# Fitting a helical minibinder to a STAS/SEC14 domain-containing protein

The starting design is a three-helix minibinder of 66 residues, lying against a largely helical face of a STAS/SEC14 domain-containing protein from Bacteroidota. All structures and binding effects here are computed predictions, not experimental measurements.

Target sequence: MYILQQNNEKEMLALMDDFPPHVVAYRAQGKVNGEEYKEIVVQRIAEVAKAYPQINFIVLLETGFEDYSLQALLEYIKVSFEHFSKWNRMAIVSDQQWVRKIYDILSPLVHGEIRTYRLEDRQRASEWVSAPLPT

Starting binder: YREELMKVLRQIAELPEIEHSPEDVRILRNKLMESANADSAAESIKILEDFVKDYRRIYEEQKAAQ

The binder's first helix runs from target Leu70 past Trp98 to Ile102 and Ile105. Its second covers target Ile77, Phe81, Phe84 and Leu109, while the third brings Phe51 and Tyr55 against the target's Ile105 to Leu109 stretch. The interface is mostly hydrophobic. Each mutant is made from the parent, the best binder so far.

## 1. Position 1

Tyrosine 1 to serine removes a ring that only grazes target Leu70. The mutant ranks about the same, so the parent stays. Serine is just as marginal there, suggesting that the terminus contributes little.

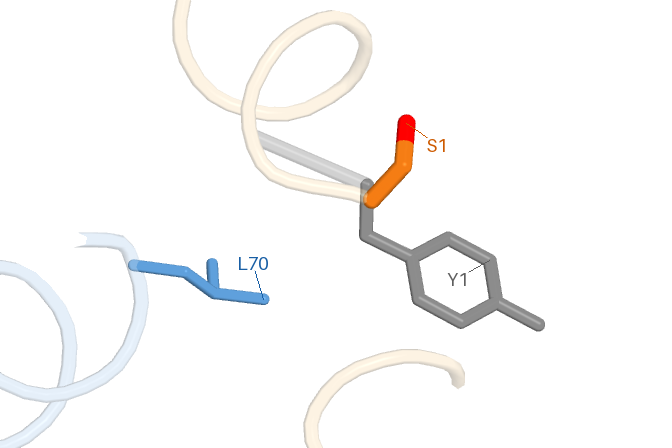
Tyrosine 1 to serine beside target Leu70, with the old side chain gray, the new one orange and the target blue. Each close-up shows one of several predicted models, with close polar atoms joined by dashes; a bond that most other predictions lack is treated as absent in the text.

## 2. Positions 10, 29 and 51

This mutant combines arginine 10 to tryptophan, arginine 29 to methionine and phenylalanine 51 to tryptophan. Arg10 forms a salt bridge with target Glu66 and lies against Trp98, Arg29 meets target Phe84, and Phe51 covers target Leu106 and Leu109.

By the model, it is far less likely to bind, and it cannot be placed reliably. Lost charges or added bulk could be responsible.

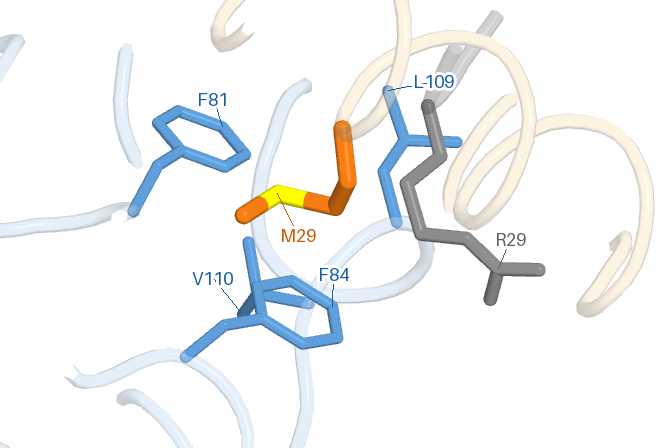
Arginine 29 to methionine, overlaid on the parent's pose near target Phe81, Phe84 and Leu109.

## 3. Positions 6, 16 and 25

Next come methionine 6 to isoleucine, proline 16 to methionine and valine 25 to tryptophan. Met6 rests on target Phe65, Glu66 and Trp98, Pro16 brushes target Ile105, and Val25 contacts target Leu109.

The mutant ranks far lower, with no dependable binding geometry. Tryptophan may be too large for the valine's space, though the other mutations could matter too.

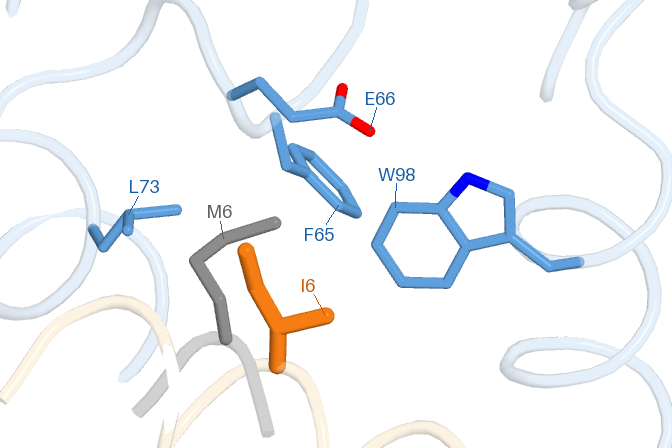
Methionine 6 to isoleucine, superposed on the parent's pose beside target Phe65, Glu66 and Trp98.

## 4. Positions 2, 13 and 35

The mutations are arginine 2 to histidine, alanine 13 to serine and serine 35 to leucine. Arg2 hydrogen-bonds to the backbone of target Glu66 and leans on Leu70, Ala13 sits against target Trp98, and Ser35 just reaches target Ile77.

This combination comes out ahead in the prediction and becomes the parent. His2 keeps target Leu70, Ser13 keeps target Trp98, and Leu35 now lies against target Lys78. Nearby, Leu5 shifts from target Leu73 to Leu74, and Met6 from target Phe65 and Glu66 to Leu70. Leucine plausibly suits the lysine's hydrocarbon stem, but no single mutation can take the credit.

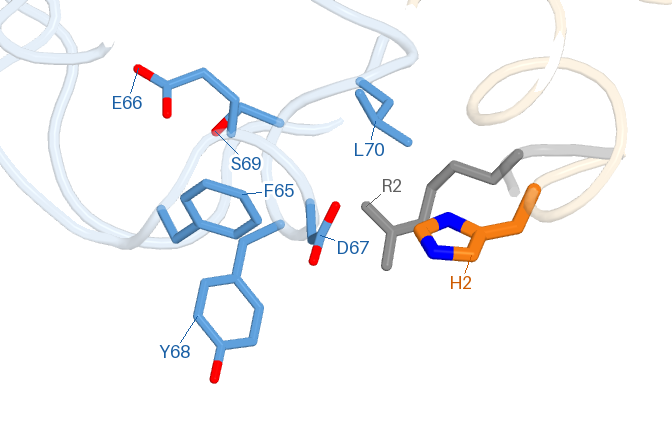
Arginine 2 to histidine beside target Glu66, Asp67 and Leu70.

## 5. Positions 15, 41 and 51

Leucine 15 to glutamate accompanies alanine 41 to lysine and phenylalanine 51 to valine. Leu15 contacts target Ile105, Ala41 skims target Gln71, and Phe51 now spans target Ile105 and Leu109.

The mutant is predicted to bind much more weakly, and its placement is uncertain. Introducing a charge and removing a ring probably spoils the hydrophobic cover over target Ile105.

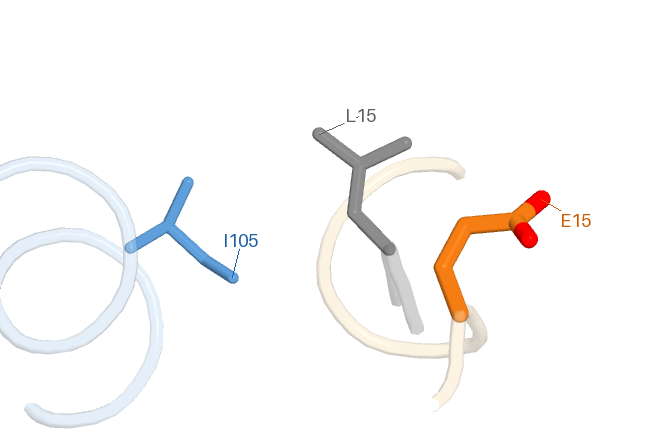
Leucine 15 to glutamate, set onto the parent's pose next to target Ile105.

## 6. Positions 9, 44 and 51

Here we have leucine 9 to phenylalanine, serine 44 to aspartate and phenylalanine 51 to isoleucine. Leu9 touches target Leu70 and Ile102, Ser44 target Leu74, and Phe51 target Ile105 and Leu109.

The prediction puts this mutant far behind and offers no trustworthy complex. Crowding at position 9, a carboxylate beside leucine and the loss of the Phe51 ring are all possible causes.

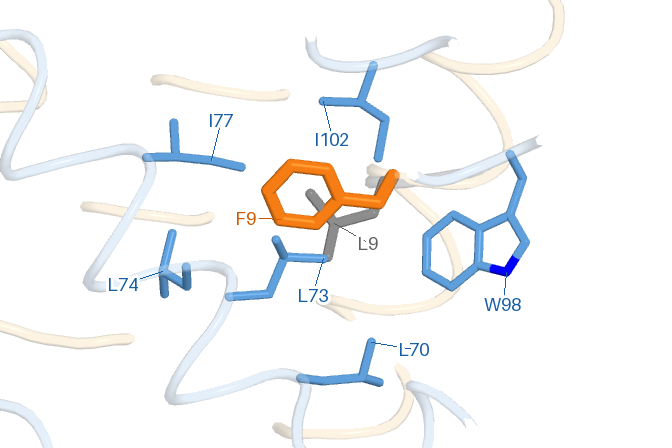
Leucine 9 to phenylalanine, overlaid on the parent's pose among target Leu73, Leu74, Trp98 and Ile102.

## 7. Positions 1, 5 and 25

Tyrosine 1 to serine returns with leucine 5 to isoleucine and valine 25 to isoleucine. Tyr1 has no lasting contact, Leu5 lies on target Leu70 and Leu74, and Val25 on target Leu109.

The mutant is predicted to bind more tightly, and all three mutations carry forward. Both isoleucines keep the old contacts, with Ile5 adding target Gln71 and Ile25 adding target Pro108. Since Ser1 alone made little difference earlier, this broader packing is the likelier explanation.

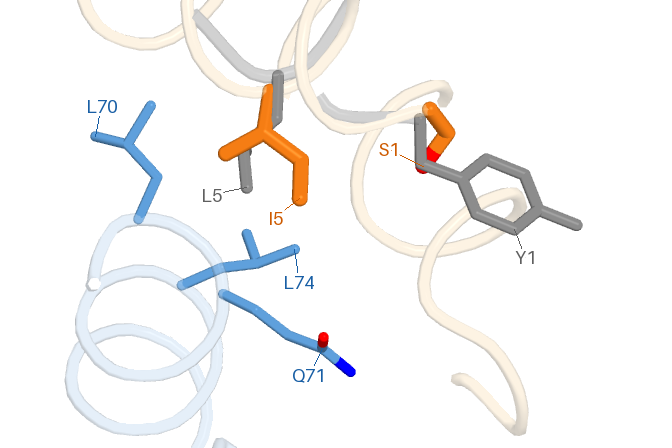
Leucine 5 to isoleucine and tyrosine 1 to serine, with target Leu70, Gln71 and Leu74.

## 8. Positions 9, 17 and 32

This set is leucine 9 to glutamine, glutamate 17 to glutamine and leucine 32 to tyrosine. Leu9 nestles among target Leu73, Trp98 and Ile102, Glu17 has no regular partner, and Leu32 bridges target Phe81 and Leu109.

It ranks far below the parent. Gln9 retains only target Trp98, Gln17 grazes target Lys101, and Tyr32 adds target Leu106. A polar amide in the hydrophobic cluster may loosen the first helix, which also loses contacts with target Leu70 and Leu74.

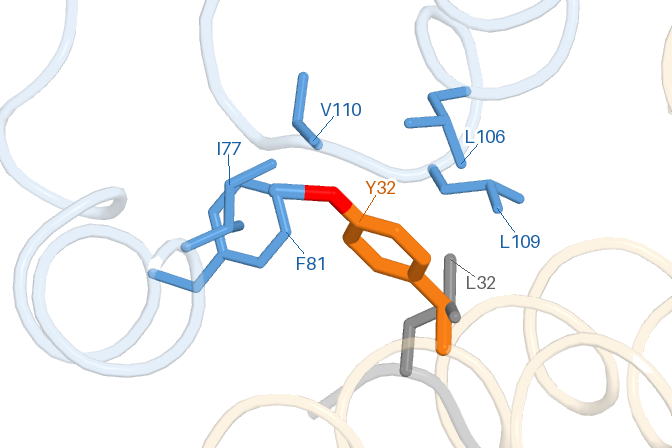
Leucine 32 to tyrosine among target Phe81, Leu106 and Leu109.

## 9. Position 29

Arginine 29 to lysine changes a residue that rests on target Phe84 and hydrogen-bonds to the backbone of target Pro108 and Leu109.

The mutation is predicted to destabilize the complex greatly. Lysine keeps the charge and the contact with target Phe84 but loses the hydrogen bonds. Arginine's longer reach and multiple donors probably suit the carbonyls exposed at this helix end.

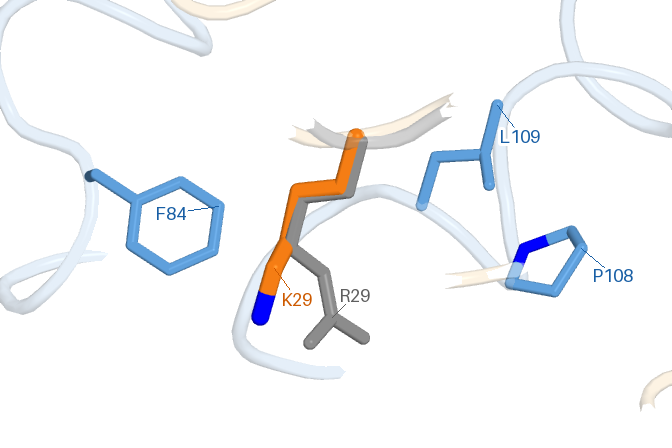
Arginine 29 to lysine beside target Phe84, Pro108 and Leu109.

## 10. Positions 16, 29 and 32

Proline 16 to aspartate joins arginine 29 to phenylalanine and leucine 32 to alanine. Pro16 skims target Ile105, Arg29 holds target Phe84, Pro108 and Leu109, and Leu32 contacts target Phe81 and Leu109.

The model finds binding much less likely and settles on no convincing arrangement. Phenylalanine cannot supply arginine's hydrogen bonds, and alanine probably leaves a cavity.

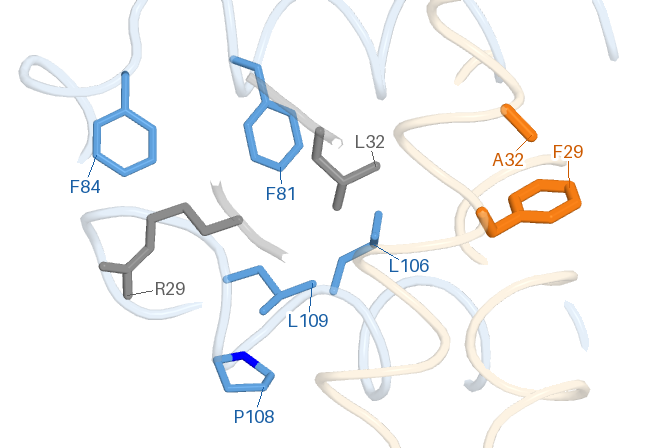
Arginine 29 to phenylalanine and leucine 32 to alanine, superposed on the parent's pose near target Phe81, Phe84 and Leu109.

## 11. Positions 2, 13 and 35

The mutations are histidine 2 to lysine, serine 13 to alanine and leucine 35 to alanine. His2 contacts target Asp67 and Leu70, hydrogen-bonding to the aspartate's backbone. Ser13 meets target Trp98 and Lys101, and Leu35 target Lys78.

This mutant comes out far behind in the prediction. Lys2 keeps only its packing against target Asp67, Ala13 keeps only target Trp98, and Ala35 merely brushes target Leu74. Ile5 and Met6 lose contacts too, so the damage may be distributed.

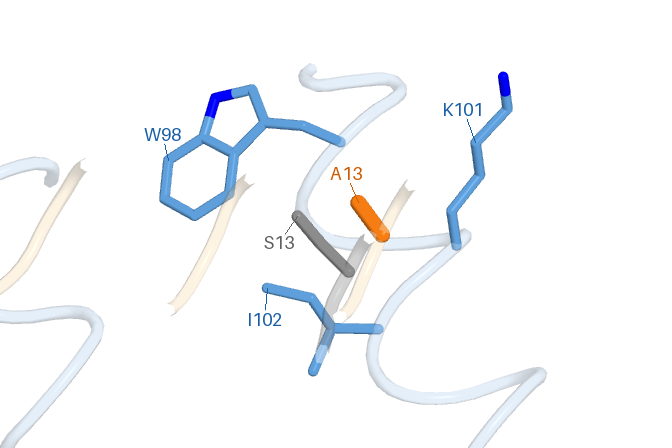
Serine 13 to alanine near target Trp98, Lys101 and Ile102.

## 12. Position 15

Leucine 15 to tryptophan enlarges a loop residue seated on target Ile105.

Predicted binding is much weaker. Trp15 gains a backbone hydrogen bond to target Lys101 but gives up Ile105, and the first helix sheds contacts with target Leu70, Gln71 and Leu73. The indole apparently cannot fit where leucine does.

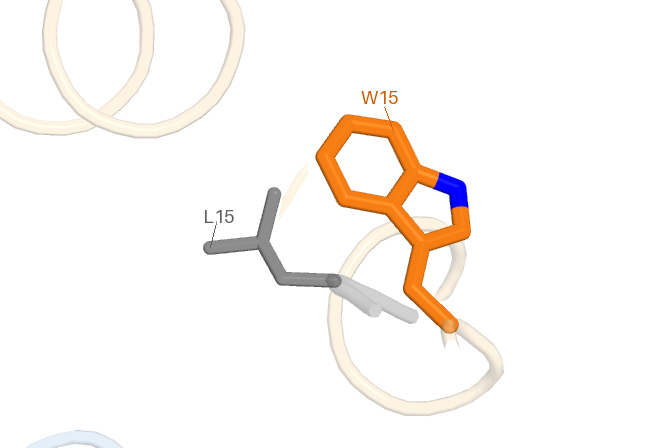
Leucine 15 to tryptophan, with the parent laid onto the mutant's pose.

## 13. Positions 12, 15 and 29

Isoleucine 12 to valine comes with leucine 15 to lysine and arginine 29 to lysine. Ile12 touches target Ile102 and Ile105, Leu15 shares target Ile105, and Arg29 engages target Phe84 and the Pro108 and Leu109 backbone.

The mutant ranks lower and docks differently. Val12 moves to target Leu74, and Lys15 has no consistent contact. Lys29 lies against target Phe65, Leu70 and Leu73, hydrogen-bonding to the backbone of target Phe65 and Tyr68. Weakening the original anchors may let this other arrangement compete.

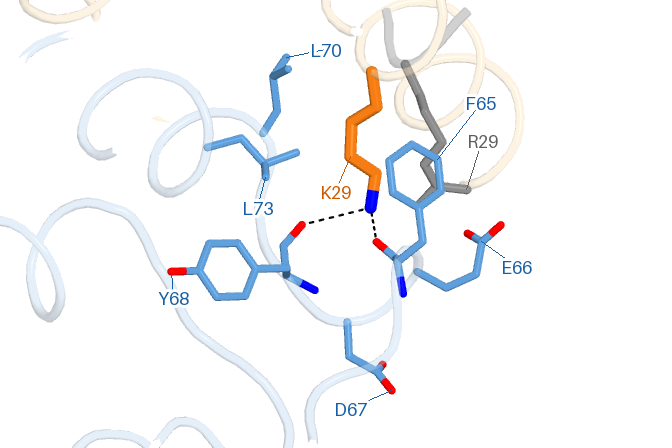
Arginine 29 to lysine near target Phe65, Tyr68, Leu70 and Leu73, with the parent laid onto the mutant's pose.

## 14. Position 44

Serine 44 to tyrosine replaces a small third-helix residue that touches target Leu74.

The mutation is predicted to stabilize the complex and is kept in the parent. Tyr44 lies across target Leu74, Glu75 and Lys78 and hydrogen-bonds to Glu75. The backbones of binder Leu35 and Ala36 also gain hydrogen bonds to target Lys78, although Ala36 leaves target Glu82. The ring probably covers surface that serine cannot reach while delivering a hydroxyl to a polar partner.

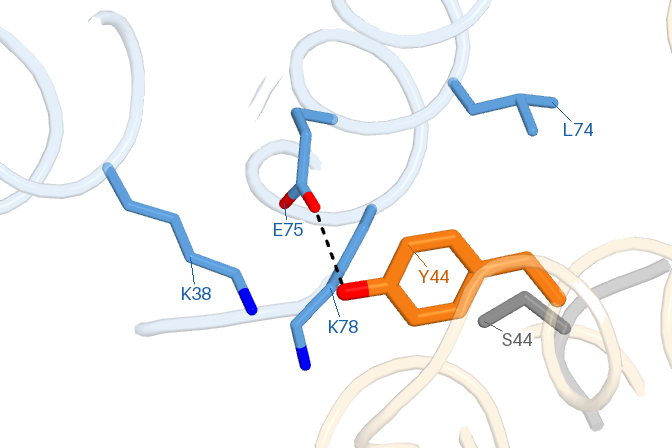
Serine 44 to tyrosine with target Lys38, Leu74, Glu75 and Lys78.

## 15. Position 48

Leucine 48 to serine alters a residue in only glancing contact with target Leu74.

The mutant ranks far lower. Serine grazes the same residue, so direct contact does not explain the result. However, binder Leu35 and Ala36 lose their hydrogen bonds to target Lys78, and Met33 leaves target Phe84. Leu48 may brace the bundle and so position the second helix.

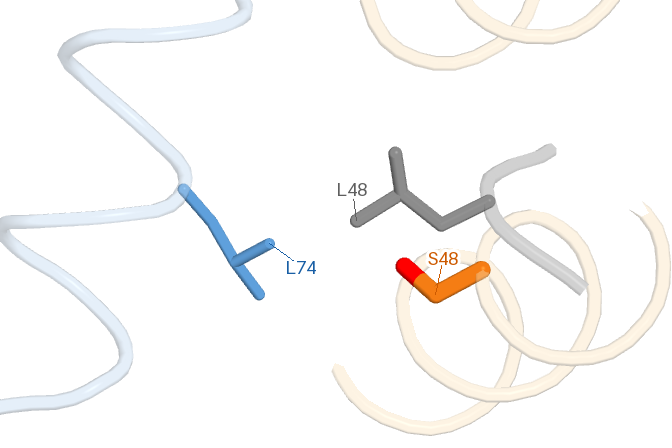
Leucine 48 to serine beside target Leu74.

## 16. Positions 5, 13 and 41

This mutant carries isoleucine 5 to histidine, serine 13 to phenylalanine and alanine 41 to isoleucine. Ile5 contacts target Leu70, Gln71 and Leu74, Ser13 abuts target Trp98, and Ala41 lightly meets target Gln71 and Leu74.

It is far less likely to bind, by the model, and has no well-defined placement. Polarity at position 5 or crowding at the two small residues could explain this.

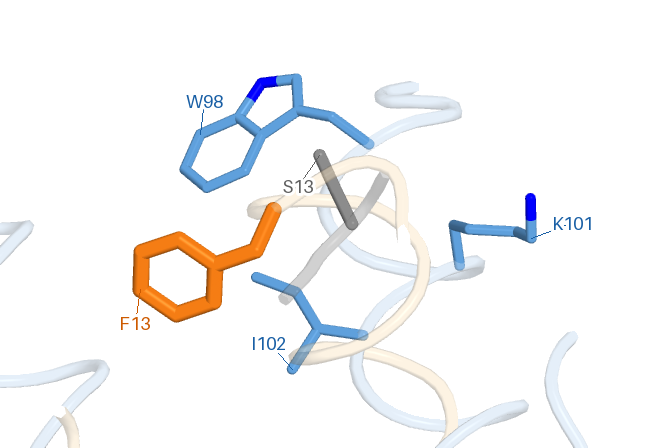
Serine 13 to phenylalanine, overlaid on the parent's pose near target Trp98, Lys101 and Ile102.

## 17. Positions 5, 28 and 35

Isoleucine 5 to valine is combined with leucine 28 to isoleucine and leucine 35 to lysine. Ile5 covers target Leu70, Gln71 and Leu74, Leu28 meets target Leu109, and Leu35 holds target Lys78 through packing and a backbone hydrogen bond.

The mutant falls far behind in the prediction, with its position unresolved. Lys35 might repel target Lys78, while the other mutations may loosen the packing.

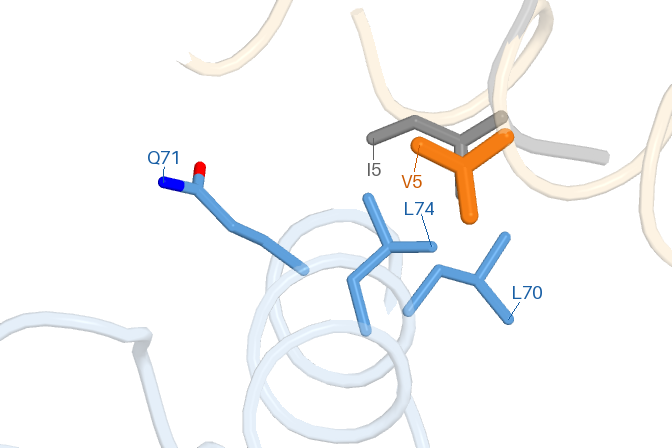
Isoleucine 5 to valine, set onto the parent's pose beside target Leu70, Gln71 and Leu74.

## What this target wants from a binder

The best design is mutant 14, which ranks far higher than the start and has a confidently predicted interface. It has acquired Ser1, His2, Ile5, Ser13, Ile25, Leu35 and Tyr44.

Final binder: SHEEIMKVLRQISELPEIEHSPEDIRILRNKLMELANADSAAEYIKILEDFVKDYRRIYEEQKAAQ

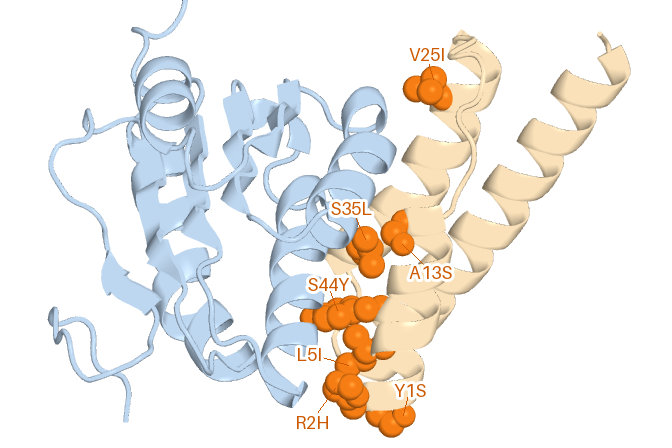
The final complex, with the target pale blue, the binder pale orange and side chains that differ from the start as orange spheres.

The predictions favor a closely fitted hydrophobic face. Binder Ile5 and Leu9 cover the target's Leu70 to Leu74 stretch, with Leu9 also reaching target Trp98 and Ile102. Binder Ile12, Leu15, Phe51 and Tyr55 surround target Ile105, while binder Ile25, Leu28 and Leu32 gather around target Leu109.

At the edges, they favor arginine at binder position 29 for the backbone of target Pro108 and Leu109, and tyrosine at 44 for target Glu75 and Lys78. Single mutations support both choices, as well as leucine at 15 and 48. Leucine at 35, a small residue at 13 and phenylalanine at 51 have support only from combined mutations.

The predictions argue against putting polar groups or much larger rings into the hydrophobic face, and against treating lysine as equivalent to Arg29. They also caution against trimming a residue such as Leu48, which hardly meets the target but may hold its neighbours in place.